# Nanobody variants against a Methanospirillum toxin-antitoxin protein

The target was the cytotoxic translational repressor of a toxin-antitoxin stability system from Methanospirillum.

Target sequence: MKVEVEIKACNFVKELPIKGRRIILKQLRRLEEPFLVSEIEKIGHDVYRLHIGRTYTVFFMIYPEGDLVRVTDILPIKTAHKRYNRFA

Starting nanobody, numbered sequentially rather than by an antibody scheme: QVQLQESGGGLVQPGGSLRLSCAASGFTFSDDFMYWVRQAPEKGLEWVSTISYSGNYQYYADSVKGRFTVSRDNAKNTLYLQMNSLKPEDAAQYYCAKWPDGGSPGSHAYRGQGTQVTVSS

Here is the predicted structure of the unmutated complex.
Amino acid sequence: MKVEVEIKACNFVKELPIKGRRIILKQLRRLEEPFLVSEIEKIGHDVYRLHIGRTYTVFFMIYPEGDLVRVTDILPIKTAHKRYNRFA
Amino acid sequence: QVQLQESGGGLVQPGGSLRLSCAASGFTFSDDFMYWVRQAPEKGLEWVSTISYSGNYQYYADSVKGRFTVSRDNAKNTLYLQMNSLKPEDAAQYYCAKWPDGGSPGSHAYRGQGTQVTVSS
């Protein structure tokens, strides 16, 4: 599938040290074949997340009709936990 | 509480056909992508096929394209894999699977016990 990264997620990655960027970019390439990624979690109808170790969380949507994965956000796990709990 | 039960495996000649079924319960079947994976002895899990929640979009590994057809019946909570032109390298334990819902405690990838496909000359 094609992977498109929204500007917010792109900006998050650009602000990281090189090691952090390489880790995230490697994990984002796995989303070209998301069905090979068993640790993906469904959090809404078209909304999914992937934890990168215990450091980051990637939020994305899958659009089968467009053969597209759209990465909507990337956050540190602590930040994602705070947002998740406020909406729970 | 998620339960997946595969069936329809067996012994078949090369070039033969089998149809696998996966009965699902304990979740809203029509809301999930469903997929098939397989495992041959002393090998890792291999992704085979995926189907969208509506059934309108199907995805296949290159090794099975044109020979296998994935389908679903959302009214019966059942996933299918039609396997045609079977080869010895298709012999494996076949599992149906789904991604877990976020926040499910102690949950790993959901799959059934599997069904064995054997291809002998």

All structures and outcomes described here were computed predictions, and none was tested by experiment.

## Round 1: W99L

When W99L was modeled, the complex with the target was severely destabilized. In the starting design, W99 in CDR3 lay against target residues P34, F35, I40, Y48 and I62 and formed a hydrogen bond with the backbone of target V37. The leucine variant could not be placed on the target with confidence. Leucine is hydrophobic, but it was probably too small to span this patch, and its side chain cannot donate a hydrogen bond.

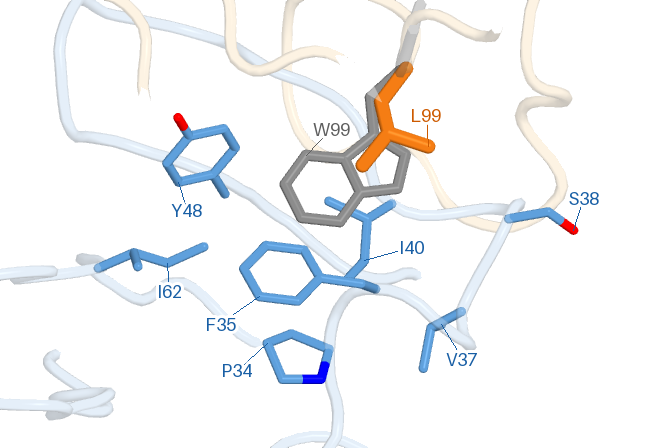
W99L laid onto the earlier design's pose, with the old side chain in gray, the new one in orange and target residues, including F35, I40 and Y48, in blue. Dashes in these pictures mark polar contacts in a single prediction; the discussion ignores those that don't recur across predictions.

## Round 2: W99Q

The predicted effect of W99Q on binding, judged against the current lead, was a large reduction. No reliable binding pose emerged. Glutamine can donate a hydrogen bond, as the tryptophan ring did to target V37, but lacks a broad nonpolar face. A donor alone was apparently not enough for this largely hydrophobic site.

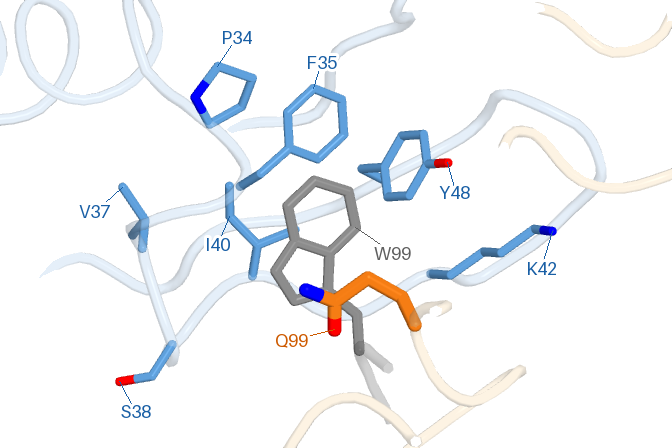
W99Q, shown with target residues including P34, F35, V37 and Y48.

## Round 3: W99P

In the W99P variant, the modeled interaction with the target was greatly weakened. The pose was again uncertain. Proline removed both the aromatic surface and the donor, and may also have constrained the CDR3 backbone. Three chemically different replacements had fared alike, which pointed to the loss of tryptophan as the common cause, and W99 was retained.

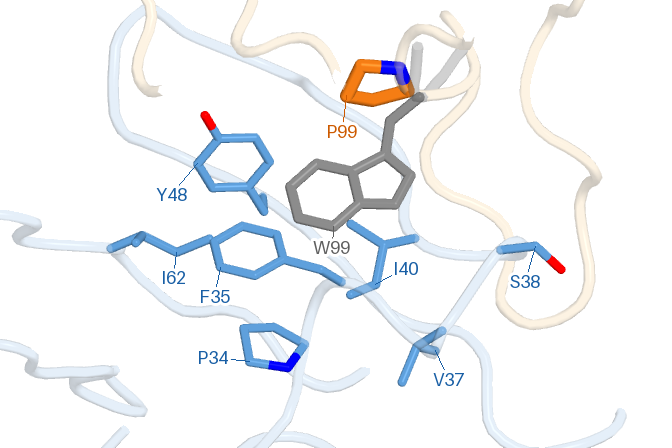
W99P laid onto the earlier design's pose, among target residues including F35, I40, Y48 and I62.

## Round 4: A109N

For A109N, there was essentially no computed change in binding. A109 in CDR3 only grazed target S38, whereas N109 formed a hydrogen bond with it. That bond joined the two backbones and made no use of the new amide side chain, which may explain why it brought no evident benefit. The starting design remained the current lead.

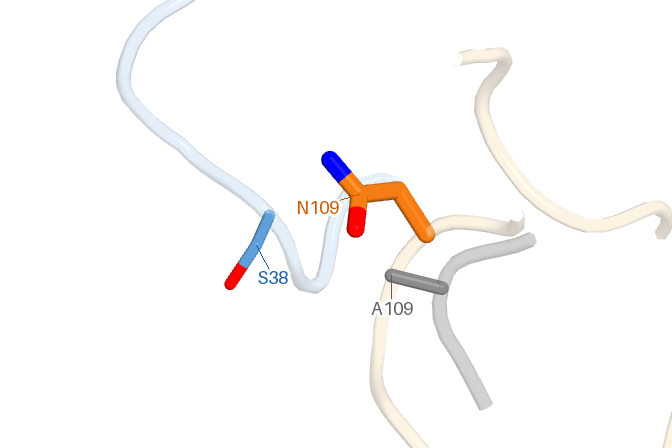
A109N beside target S38.

## Round 5: D32A

D32A was, by a wide margin, a predicted loser for binding the target. D32 in CDR1 had formed a salt bridge with target K42, and the alanine variant had no dependable pose. The same lysine was hydrogen-bonded to the binder backbone at D31, P100 and G102, so a small nonpolar side chain may have been poorly suited to these polar surroundings. The replacement was discarded.

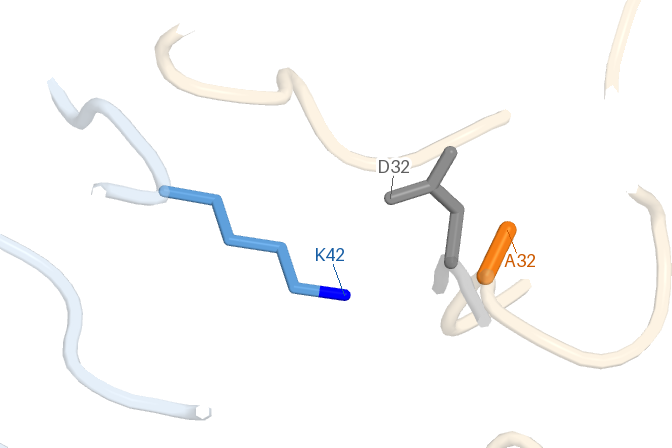
D32A beside target K42.

## Round 6: G102Q

G102Q left predicted binding much as it was. Glutamine preserved the main-chain hydrogen bond between this CDR3 position and target K42, a bond that requires no particular side chain. It also rested against target I43, but the added contact brought no clear advantage, and G102 stayed.

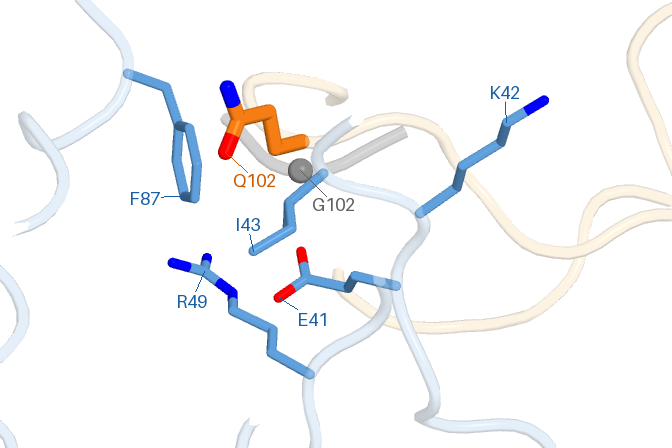
G102Q with target residues including E41, K42 and I43.

## Round 7: S54D

When S54D was modeled, the complex was stabilized, and the variant became the current lead. Neither serine nor aspartate at this CDR2 position made a persistent contact with the target, and nearby binder S52 lost its contact with target P64. The contacts therefore did not explain the gain.

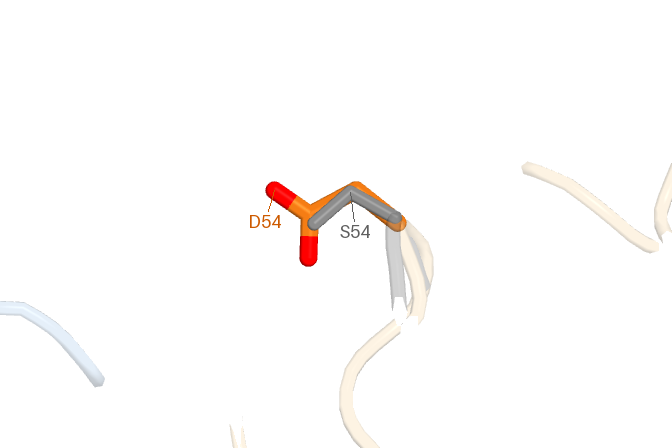
S54D, with no target residue near enough to be drawn.

## Round 8: D32T and F33V

The joint effect of D32T and F33V on predicted binding was neutral, and neither was carried forward. T32 gave up the salt bridge to target K42. Binder F33 had lain against target F35, Y48, I62 and P64, whereas valine only brushed Y48, and binder Y59 also lost its contact with target F35.

The contacts did not explain why so much loss was tolerated. The result did qualify round 5: the salt bridge was dispensable in at least this setting, so its removal may not have been the whole problem with alanine.

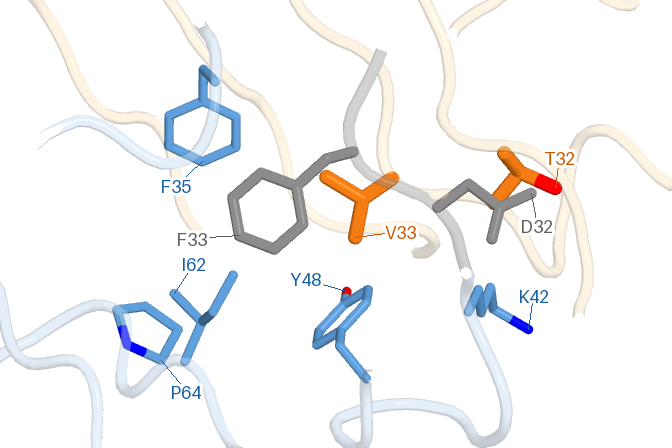
D32T and F33V with target F35, K42, Y48, I62 and P64.

## Round 9: Y57W and Y59E

In the variant carrying Y57W and Y59E, the predicted interaction was weakened. In CDR2, Y57 had rested on target P64 and E65; tryptophan kept P64 and hydrogen-bonded to its backbone, but lost E65. Y59 had lain against target F35, while glutamate found no lasting partner. Loss of that aromatic contact was a plausible cause, although this round could not separate the two replacements. Both tyrosines were kept.

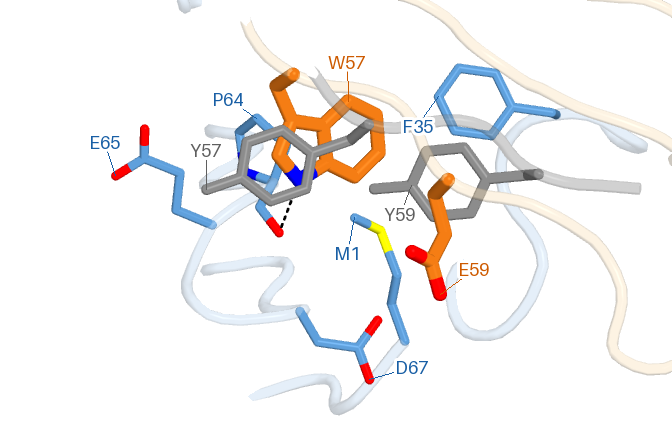
Y57W and Y59E with target residues including F35, P64, E65 and D67.

## Round 10: D101S and A109K

For D101S with A109K, the computed change in binding was an increase, and both entered the current lead. D101 had made glancing contact with target K42, and serine made similarly light contact with E41 and K42. K109 settled against target S38, which alanine had scarcely reached. The longer side chain may have helped, as may a more positive CDR3 near target E39 and E41, but this round alone could credit neither replacement.

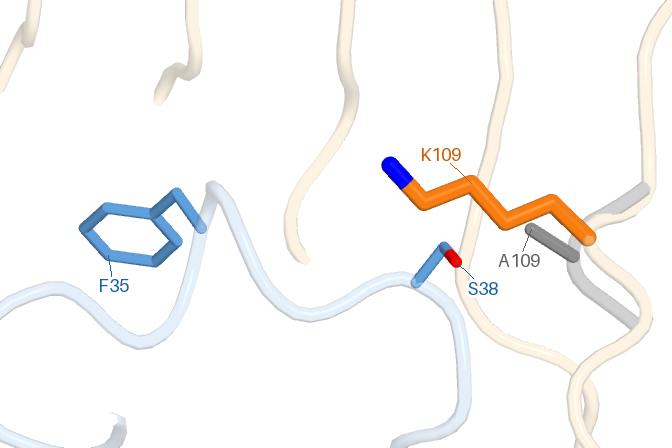
A109K with target F35 and S38.

## Round 11: F33L

F33L came out as a loser for predicted binding and was not kept. Phenylalanine in CDR1 had reached target F35, Y48, I62 and P64, while leucine retained only P64. Neighboring binder residues also rearranged: Y57 lost target P64, and Y59 moved from target F35 to P64.

Binder D32 gained a salt bridge to target K42 and binder Y53 a contact with target H45, both seen in the starting design but not steady in the current lead. These apparently did not make up for the lost ring.

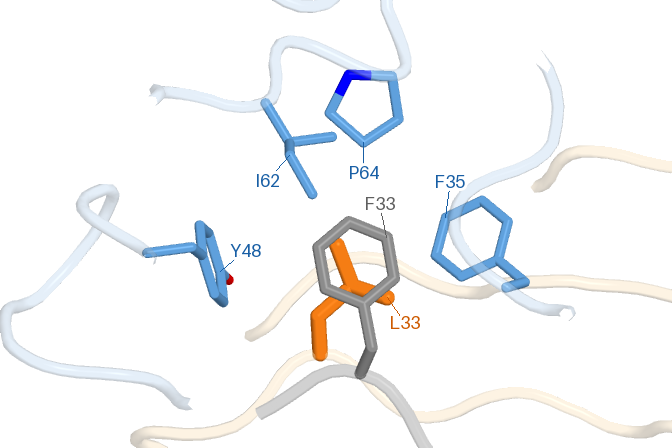
F33L among target F35, Y48, I62 and P64.

## Round 12: F33L and N56K

What F33L and N56K together did to modeled binding was weaken it. This time leucine kept only target F35, while target P64 lost binder Y57 and gained binder Y59. Position 56 in CDR2 had no stable contact as either asparagine or lysine. Since F33L alone had been unfavorable, it was the likelier cause, and N56K did not rescue it. Neither was adopted.

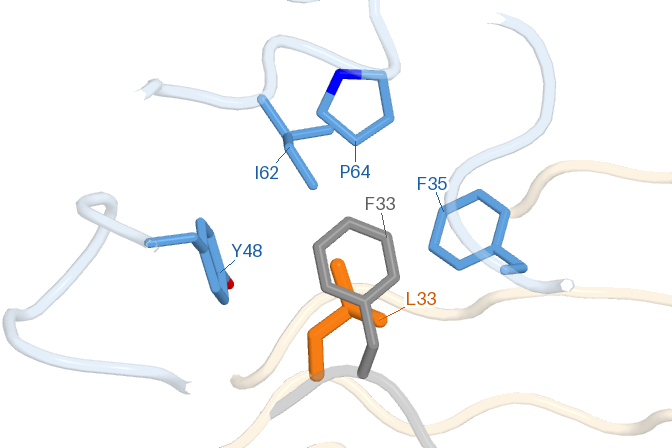
F33L in the variant also carrying N56K, with target F35, Y48, I62 and P64.

## Round 13: Y35R and Y57I

When Y35R and Y57I were modeled together, the complex was destabilized. Binder Y35 had packed against target F35, which arginine hardly touched. Isoleucine at 57 held on to target P64 but lost E65, and binder Y53 gained a hydrogen bond to target Y48. Either a charge beside the hydrophobic patch or the smaller side chain at 57 could have been responsible. The current lead was unchanged.

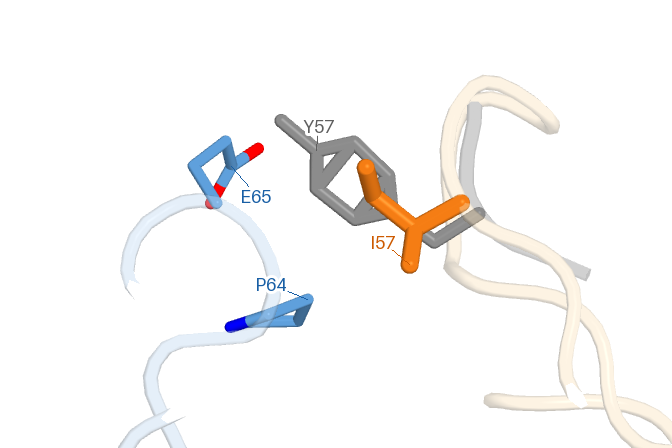
Y57I with target P64 and E65.

## Round 14: S101D

Judged against the current lead, the predicted effect of S101D was neutral. The restored aspartate lightly touched target K42, much as serine had touched E41 and K42. Because this reversal left K109 in place, it suggested that A109K had supplied most of the gain in round 10 and that the charge at 101 mattered little. S101 was retained.

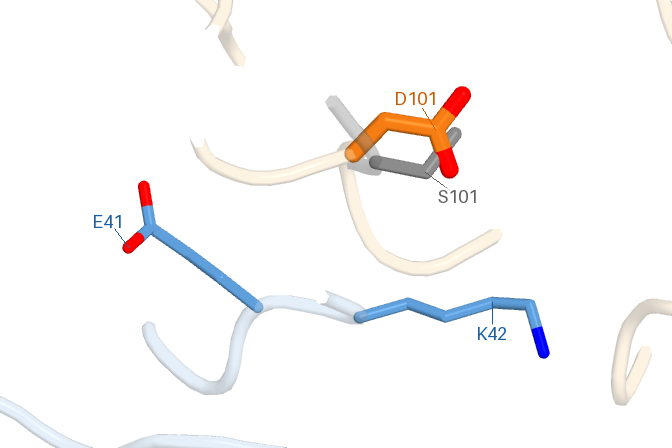
S101D beside target E41 and K42.

## Round 15: Y35M

In the Y35M variant, the computed interaction was strengthened, and this design became the current lead. Methionine lay against target F35, as tyrosine had, but the pose shifted. Binder D32 regained its salt bridge to target K42, binder S52 returned to target P64, and binder P100 came against target I40. In exchange, binder F33 lost target Y48, and the hydrogen bonds from W99 and P100 to the target backbone disappeared.

A flexible, nonpolar side chain may have let the nanobody settle more favorably while still covering target F35. The result also suggested that W99 mattered more for its packing than for its hydrogen bond.

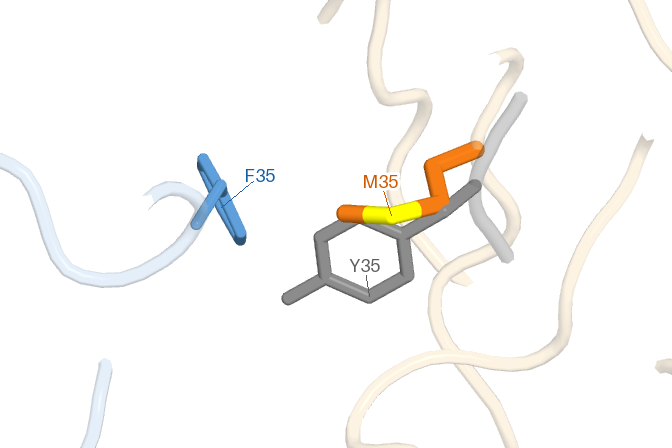
Binder replacement Y35M beside target F35.

## Round 16: D32E

D32E registered no appreciable change in predicted binding. Glutamate maintained the salt bridge with target K42, the flexible lysine presumably accommodating an acid longer by one methylene group. D32 stayed in the current lead.

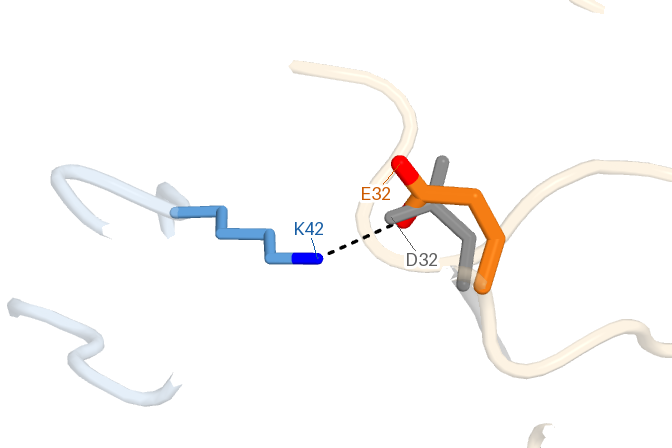
D32E beside target K42.

## Round 17: F33L and Y53L

The pairing of F33L and Y53L was a loser for modeled binding and was set aside. In the shifted pose, binder F33 had rested on target F35 and P64, whereas leucine merely grazed Y48. Binder Y53 had lightly touched target D46, I62 and P64, and L53 made no consistent contact. The share due to Y53L was unknown, but the outcome agreed with both earlier variants containing F33L.

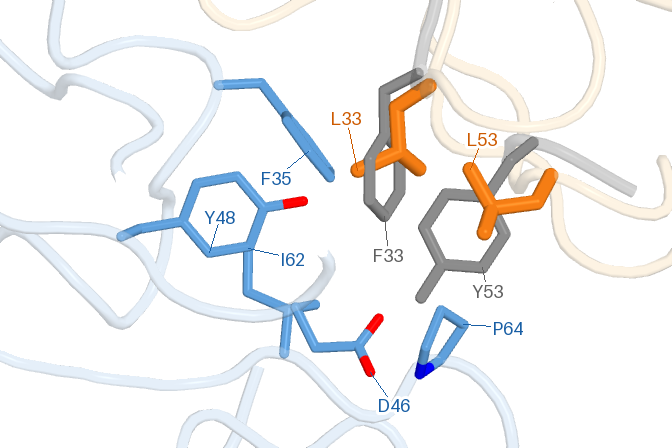
F33L and Y53L with target F35, D46, Y48, I62 and P64.

## Round 18: Y59E

What Y59E did to predicted binding was weaken it. The replacement removed the tyrosine's contact with target F35 and put a negative charge near target D67. Binder Y57 rearranged, leaving target E65 to lie against M1 and F35 and to hydrogen-bond with D67. Lost aromatic packing, shared with round 9, was a likely cause, perhaps compounded here by charge repulsion. Y59 was kept.

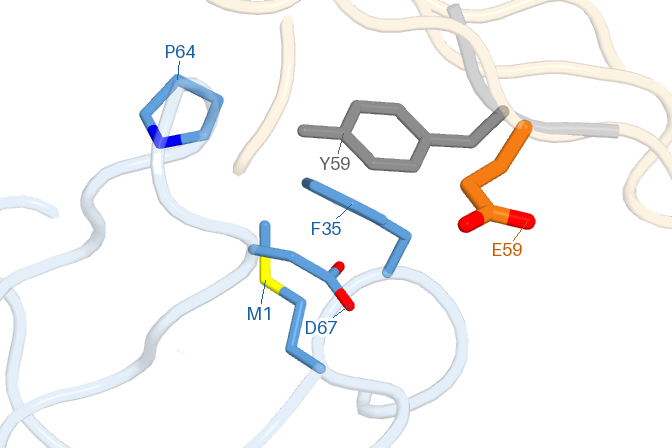
Y59E with target M1, F35, P64 and D67.

## The design carrying Y35M, S54D, D101S and A109K

The best design overall was the one from round 15. It was predicted to bind far better than the starting nanobody, and its interface was modeled with confidence.

Final sequence: QVQLQESGGGLVQPGGSLRLSCAASGFTFSDDFMMWVRQAPEKGLEWVSTISYDGNYQYYADSVKGRFTVSRDNAKNTLYLQMNSLKPEDAAQYYCAKWPSGGSPGSHKYRGQGTQVTVSS

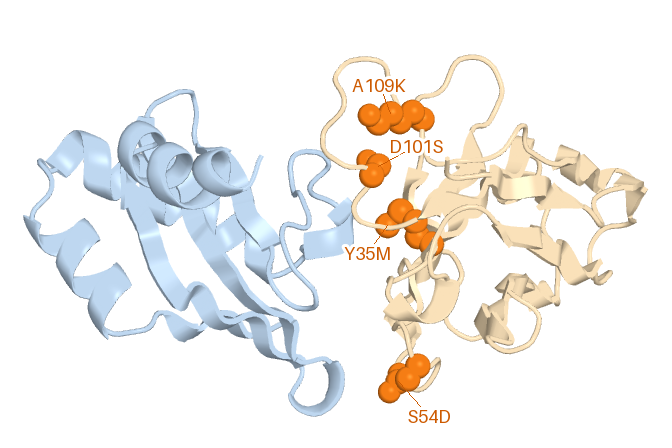
The final complex, with the target in pale blue, the binder in pale orange and the side chains that differ from the start as orange spheres.

## What the predictions favored against this target

The predictions favored broad nonpolar coverage of the surface around target F35. Binder W99 was central, spanning target P34, F35, I40, Y48 and I62. Binder F33, M35, W47, T50 and Y59 also gathered around target F35, while binder F33, S52 and Y57 covered target P64. Aromatic side chains were preferred at 33 and 59, and methionine over tyrosine at 35. Position 57 remained tyrosine, although it was never varied alone.

Beside this patch, target K42 met binder D31, D32 and P100. Either acidic side chain suited position 32, and threonine was tolerated there together with V33. At the periphery, the predictions favored lysine at 109 near target S38 and, for reasons the contacts did not reveal, aspartate at 54. Positions 101 and 102 accepted the alternatives tried.

The replacements to avoid, according to the predictions, were leucine, glutamine or proline at 99, alanine at 32, leucine at 33, glutamate at 59 near target D67, and the combination of Y35R with Y57I.